# Side-chain replacements in a nanobody against MutT

The target is the bacterial 8-oxo-dGTP pyrophosphatase MutT, of the NUDIX family.

Target sequence: MGYPVSIKGVLVRAGRVLLLRNDRGEWELPGGRIEAGETPELCLAREIWEETGCAVTVGPILDSWLYLIEQVGREVFVVTYGCHPADDVAPTLSAEHREVGFFAADQVAGLVMPEGYRRSVAHWFADPRRL

Starting nanobody, numbered sequentially along the chain: EVQLQASGGGFVQPGGSLRLSCAASGSFSSKGMIGWFRQAPGKEREFVSAILNGNGDISYYADSVKGRFTISRDNSKNTVYLQMNSLRAEDTATYYCAPRRPKRGKEDDKYWGQGTQVTVSS

Predicted starting complex, target first:
């Protein structure tokens, strides 16, 4: 058996990144598991739509790593993608998360957030393909 | 909420074409991701194609159908179409259309309706 895979996305809209707050009180990137028949890009667009109601197109891979979730001793292979906004609707909160918000780049440093996600956010903000 | 009804299935020979329709009972909103799914007997339901209304329509395809199937939306008729060309025996399945919605609870995606049967056989 290989590791479970999670596809996560960095959506920057009007200079702000979309983040979700989970039950552990951490801010995380939207995304999730690939369903039967999906490409990773479709999975990500679907997950962002389902979790927040925001439409995106999916851009390039930003990073991948094996994420150890120390509280449960489990590892998940994470692949992050840059995303482009495809609408400007206000995000809605799904039942899976406690909060949703858009944060400016200088606000991200103050958030409780796994380092791999923080690194991916920084990569997309700096990537010329974002614009 | 919009109710969706899939239609247009039938029997077709390999290499043939069919056009499926997914008609809504109300106006399509800018909130809709409409997906096509299929299920063959004894197999999991799998994703086929989706269309998302953002700044223009954004279309997605499973690798198994890319290049052969085309999804489109006609908002004036409140209908999403799936044009299926170059059909193969492995495309035989019941086809369903359903909205993808922001999650409200874990049970919300259990209702698929009747679907429409596509049978590809020589």

Every structure and effect on binding described here is a computed prediction, and none has been measured.

## Trial 1: Positions 54 and 100

With the starting nanobody as the reference, glycine 54 to leucine (CDR2) and arginine 100 to lysine (CDR3) are predicted to destabilize the complex greatly. In the reference, Gly54 grazes target Ala55 and Ala86, while Arg100 forms salt bridges with target Glu35 and Glu50. The variant has no reliable binding pose, so neither replacement can be singled out.

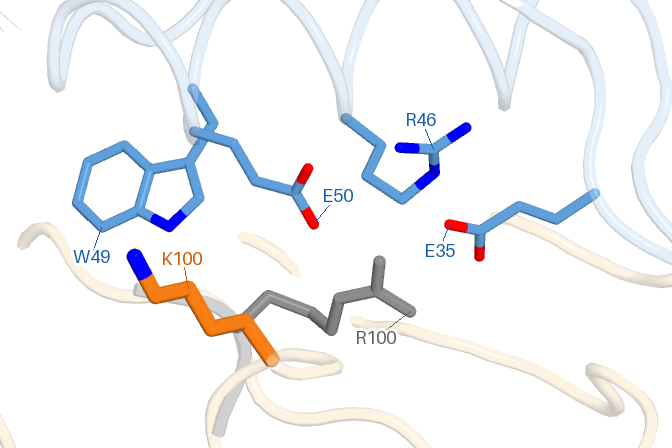
Arginine 100 to lysine beside target Glu35, Arg46, Trp49 and Glu50, with the old side chain gray, the new one orange and the target's residues blue. These views use one predicted model apiece and draw its polar contacts as dashes; the description keeps to bonds found in a majority of the models.

## Trial 2: Positions 54 and 55

Glycine 54 to aspartate and asparagine 55 to valine sharply decrease predicted affinity. The reference's Asn55 shares a backbone hydrogen bond with target Ala86. A branched valine beside a new charge may disturb this part of CDR2, but the variant's placement is too uncertain to tell.

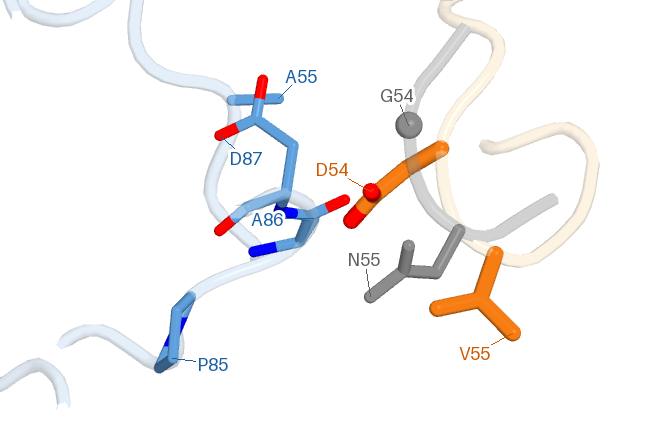
Glycine 54 to aspartate and asparagine 55 to valine, near target Ala55, Ala86 and Asp87.

## Trial 3: Positions 54 and 104

Glycine 54 to proline, with arginine 104 to lysine, is computed to be highly unfavorable. Again no dependable pose emerges. Arg104 only brushes target Ala95 and lysine keeps its charge, so suspicion falls on swapping flexible glycine for rigid proline.

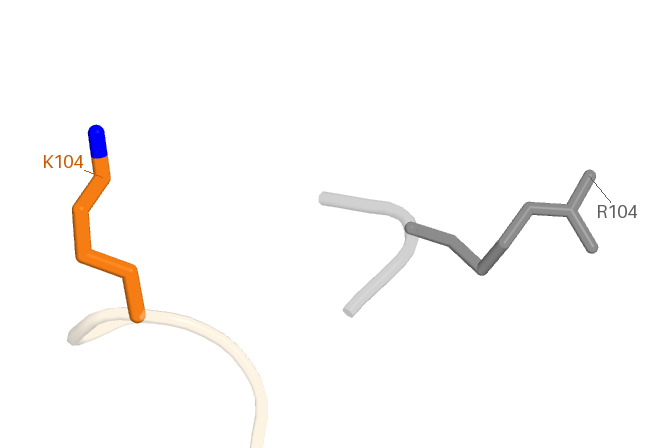
Arginine 104 to lysine in the binder's CDR3.

## Trial 4: Positions 100 and 102

Arginine 100 to tyrosine and proline 102 to arginine are predicted to stabilize the complex greatly. Tyr100 gives up two salt bridges but still rests against target Arg46, now without like-charge repulsion.

Pro102 lay against target Trp49 and Gly53. Arg102 keeps those contacts and adds hydrogen bonds to the target backbone at Trp49, Glu50 and Thr92. Arginine suits the end of a helix, where backbone carbonyls are often left exposed. Both replacements carry into the new reference.

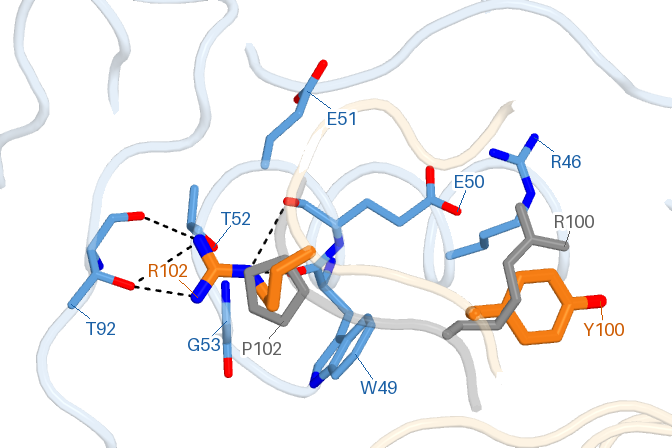
Arginine 100 to tyrosine and proline 102 to arginine, with target Arg46, Trp49, Glu50 and Thr92.

## Trial 5: Positions 54 and 102

Predicted affinity decreases steeply with glycine 54 to histidine and arginine 102 to lysine. No trustworthy pose remains. Lysine cannot offer arginine's broad fan of hydrogen bond donors, but every variant lacking Gly54 so far has fared this way, so either replacement could be responsible.

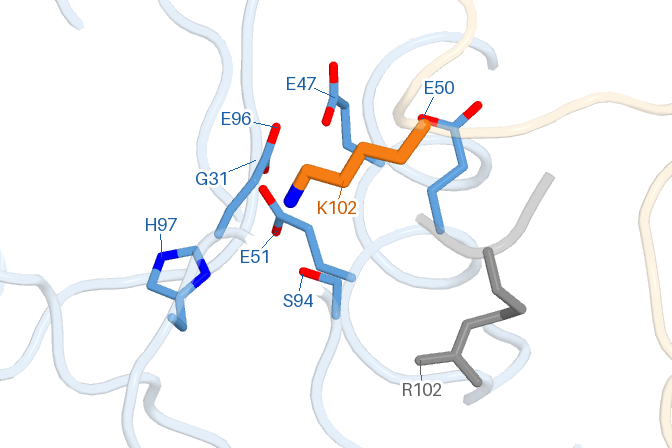
Arginine 102 to lysine near target Glu50, Glu51 and Glu96.

## Trial 6: Positions 102 and 105

Arginine 102 to leucine and glycine 105 to tyrosine are predicted to destabilize the complex severely. The variant cannot be placed with confidence. Leucine's side chain cannot make Arg102's hydrogen bonds, and although Gly105 has no lasting target contact, a bulky ring there might reshape CDR3.

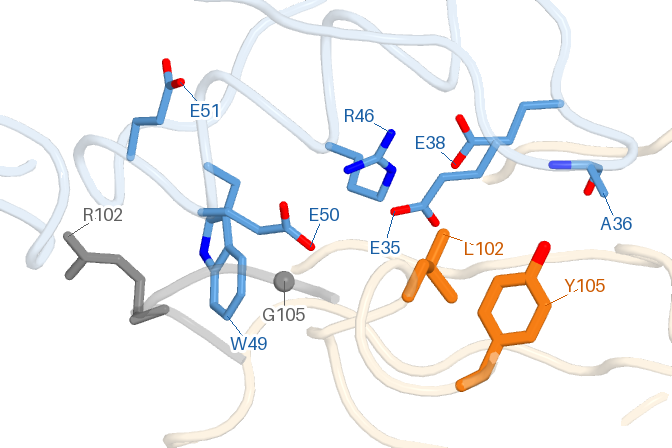
Arginine 102 to leucine and glycine 105 to tyrosine, with target Glu35, Arg46, Trp49 and Glu50.

## Trial 7: Positions 100 and 106

Tyrosine 100 to leucine, paired with lysine 106 to arginine, is computed to be unfavorable. Leu100 contacts target Leu42 instead of Arg46, and the nanobody shifts: its Met33 leaves target Trp49, and its Asn55 leaves target Ala86. Position 106 stays off the target, suggesting that the lost aromatic ring matters more.

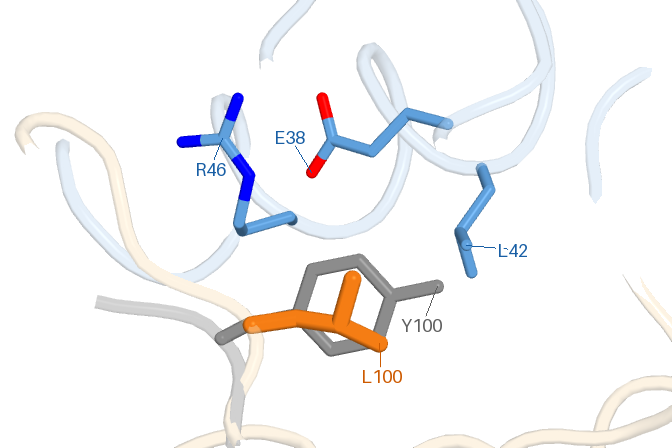
Tyrosine 100 to leucine beside target Glu38, Leu42 and Arg46.

## Trial 8: Positions 33 and 55

Methionine 33 to valine (CDR1) and asparagine 55 to leucine bring a large decrease in predicted affinity. The variant has no credible pose. Valine may be too short to span target Arg46 and Trp49 as Met33 does, while leucine lacks the amide that Asn55 offers to the backbone of target Ala86.

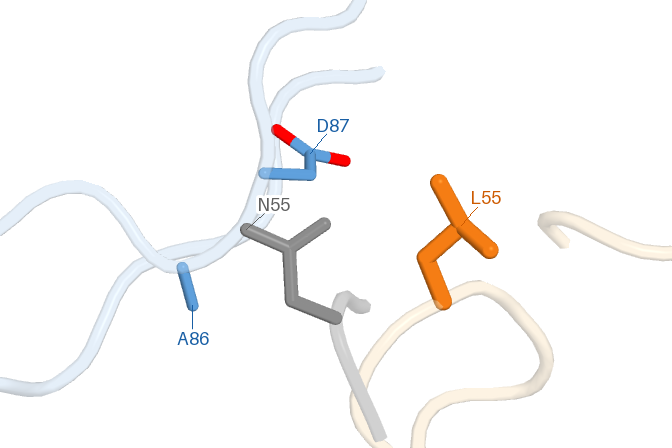
Asparagine 55 to leucine near target Ala86 and Asp87.

## Trial 9: Positions 102 and 105

The combination of arginine 102 to serine and glycine 105 to glutamate is computed to be strongly unfavorable. Neither new residue holds a target contact. Serine is polar but probably too short to reach Arg102's partners, and a new salt bridge from binder Lys106 to target Glu35 does not compensate.

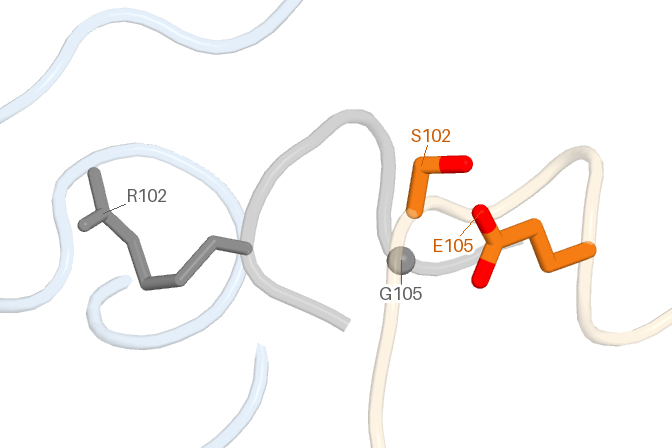
Arginine 102 to serine and glycine 105 to glutamate in the binder's CDR3.

## Trial 10: Positions 58 and 101

Isoleucine 58 to leucine and arginine 101 to proline are predicted to destabilize the complex markedly. Position 58, in CDR2, trades target Thr57 for Ala86, while position 101 still only skims target Trp49 and Glu50. These small differences do not explain the loss, though proline might strain the loop between binder Tyr100 and Arg102.

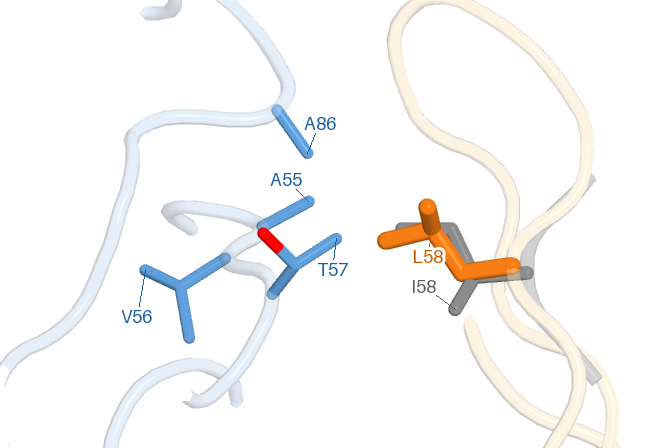
Isoleucine 58 to leucine, with target Ala55, Val56, Thr57 and Ala86.

## Trial 11: Positions 55 and 103

Asparagine 55 to arginine and lysine 103 to glycine leave predicted affinity about the same. Arg55 keeps the backbone hydrogen bond with target Ala86 and adds a bond to the backbone of target Pro85. Lys103 had only light contacts, and Gly103 bonds to target Glu50 backbone to backbone. Both positions seem to allow some variation, but the reference is retained.

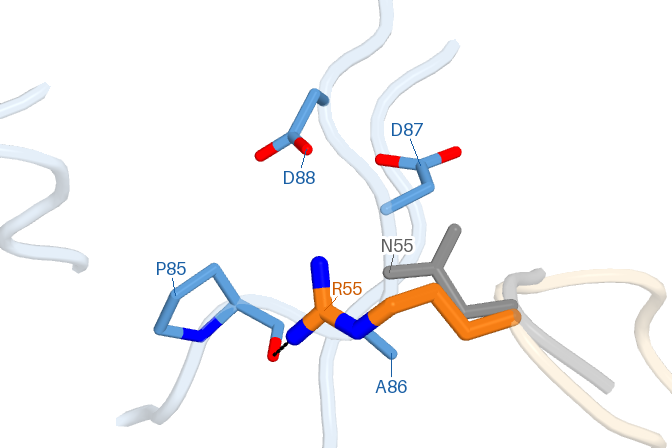
Asparagine 55 to arginine along target Pro85, Ala86, Asp87 and Asp88.

## Trial 12: Positions 53 and 55

Predicted affinity decreases with asparagine 53 to tyrosine and asparagine 55 to methionine. Tyr53 finds no lasting partner, and Met55 touches target Asp87 but loses the hydrogen bonds to Ala86. This acidic target loop may prefer a polar neighbor. New contacts from binder Lys31 to target Val89 and binder Lys103 to target Glu50 fall short of offsetting the loss.

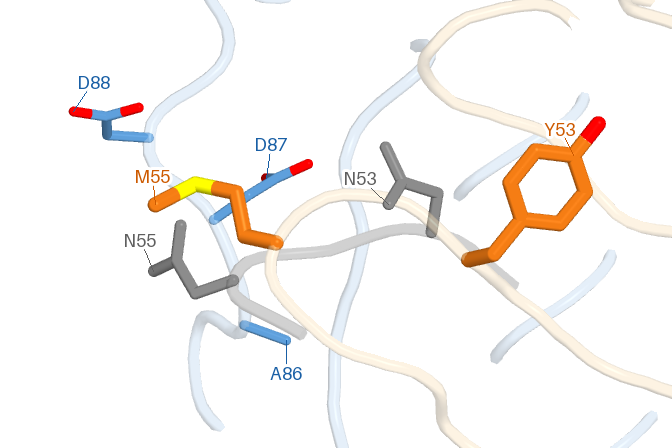
Asparagine 53 to tyrosine and asparagine 55 to methionine, near target Ala86, Asp87 and Asp88.

## Trial 13: Positions 100 and 103

Tyrosine 100 to arginine, together with lysine 103 to glycine, is predicted to destabilize the complex. Arg100 regains its salt bridges with target Glu35 and Glu50, but also its repulsion from Arg46, and CDR2 loses some packing. Since Gly103 was tolerated in trial 11, the likelier cause is the positive charge replacing tyrosine's ring.

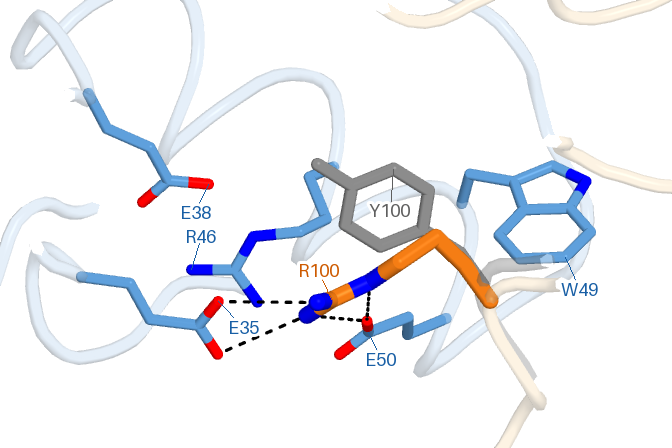
Tyrosine 100 to arginine among target Glu35, Arg46, Trp49 and Glu50.

## Trial 14: Positions 58 and 102

Isoleucine 58 to methionine and arginine 102 to isoleucine are computed to be very unfavorable. No convincing pose is found. The result fits the other losses of Arg102 and its hydrogen bonds, although altering Ile58, which rests on target Thr57, may contribute.

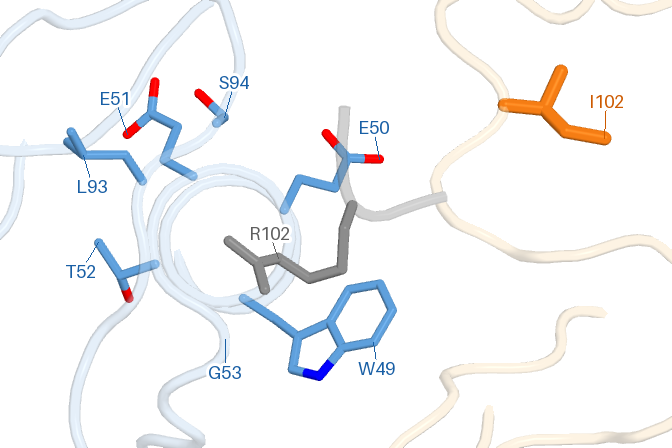
Arginine 102 to isoleucine beside target Trp49, Glu50, Thr52 and Gly53.

## Trial 15: Positions 108 and 109

Aspartate 108 to glycine and aspartate 109 to tryptophan increase predicted affinity. Neither aspartate had a steady target partner. Now Gly108 grazes target Glu35, while Trp109 lies against target Glu38, Leu42 and Arg46 and hydrogen bonds to Glu38. The broad ring plausibly helps by covering this patch, as may removing two negative charges near an acidic surface.

The nanobody shifts, bringing its framework Phe37 onto target Gly37 and breaking the backbone bond between its Asn55 and target Ala86. This variant becomes the reference.

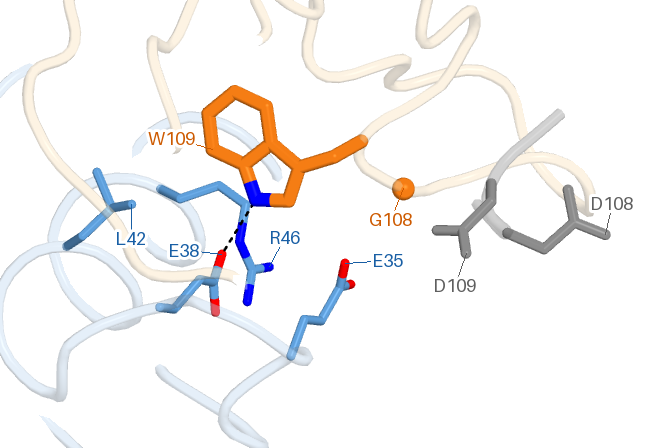
Aspartate 108 to glycine and aspartate 109 to tryptophan, with target Glu35, Glu38, Leu42 and Arg46.

## Trial 16: Positions 32 and 106

Glycine 32 to isoleucine and lysine 106 to glycine are computed to be roughly neutral. Like the glycine, Ile32 only brushes target Trp49, and position 106 remains without a partner. Binder Trp109 gains a hydrogen bond to target Glu35 but slips off Leu42. The reference stands.

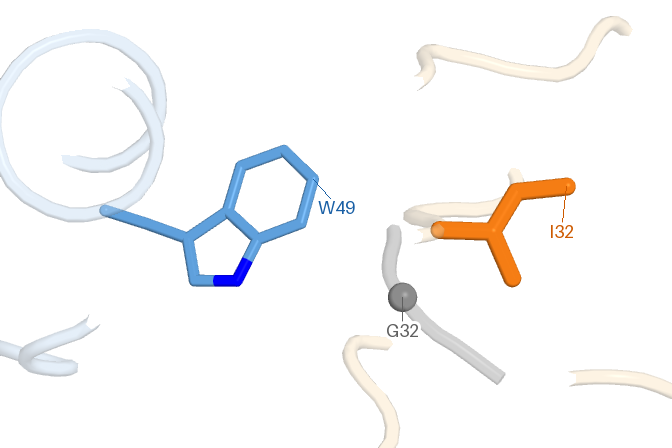
Glycine 32 to isoleucine beside target Trp49.

## Trial 17: Positions 52 and 110

Predicted affinity barely changes with leucine 52 to isoleucine and lysine 110 to glycine. Ile52 keeps leucine's hydrophobic contact with target Trp49 but loses Ala55, and position 110 stays clear of the target. Binder Arg102 exchanges packing on target Trp49 for a salt bridge with Glu50. Neither replacement is kept.

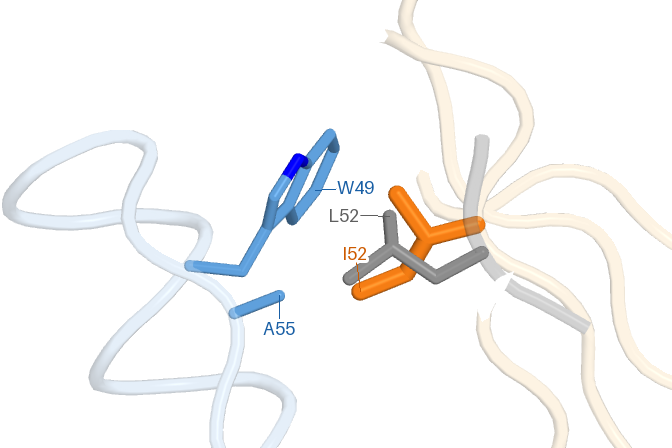
Leucine 52 to isoleucine near target Trp49 and Ala55.

## What MutT wants from a binder

The best design comes from trial 15 and carries Tyr100, Arg102, Gly108 and Trp109. Its interface is modelled with confidence, and its predicted affinity is far above that of the starting nanobody.

Final sequence: EVQLQASGGGFVQPGGSLRLSCAASGSFSSKGMIGWFRQAPGKEREFVSAILNGNGDISYYADSVKGRFTISRDNSKNTVYLQMNSLRAEDTATYYCAPYRRKRGKEGWKYWGQGTQVTVSS

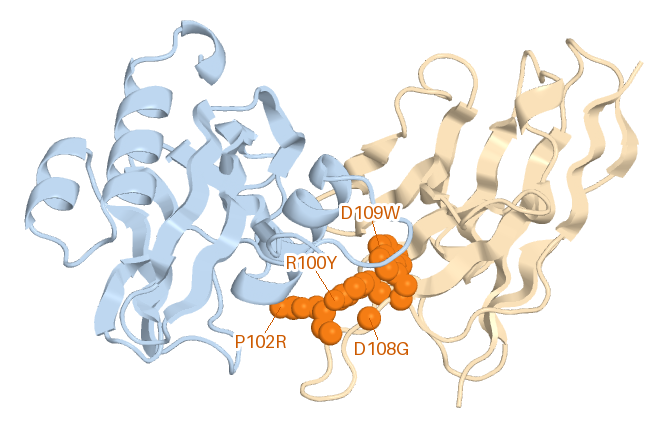
The final complex, with MutT pale blue, the nanobody pale orange and side chains that differ from the start as orange spheres.

The predictions favor covering the target helix that bears Leu42, Arg46, Trp49 and Glu50. At binder position 100 they prefer a neutral, polar aromatic: the final Tyr100 hydrogen bonds to target Glu35, Arg46 and Glu50. Position 102 appears to need arginine's long reach to the backbone of target Trp49 and Glu50. A large ring at 109, paired with glycine at 108, extends the interface over target Glu38 and Leu42.

Around this core, the modelled interface uses hydrophobic side chains at binder positions 33 and 52 against target Trp49, and Ile58 against target Ala55 and Ala86. Framework Phe37 and Phe47 meet target Gly37, and Tyr60 bonds to the backbone of target Val56. A polar residue is favored at binder position 55, where asparagine ends up bonding to target Asp88.

The predictions argue against replacing the binder's Gly54 or Arg102, using arginine or leucine at 100, putting hydrophobic residues at 55, or introducing proline at 101. Because every replacement came with a partner, these single-position lessons remain inferences.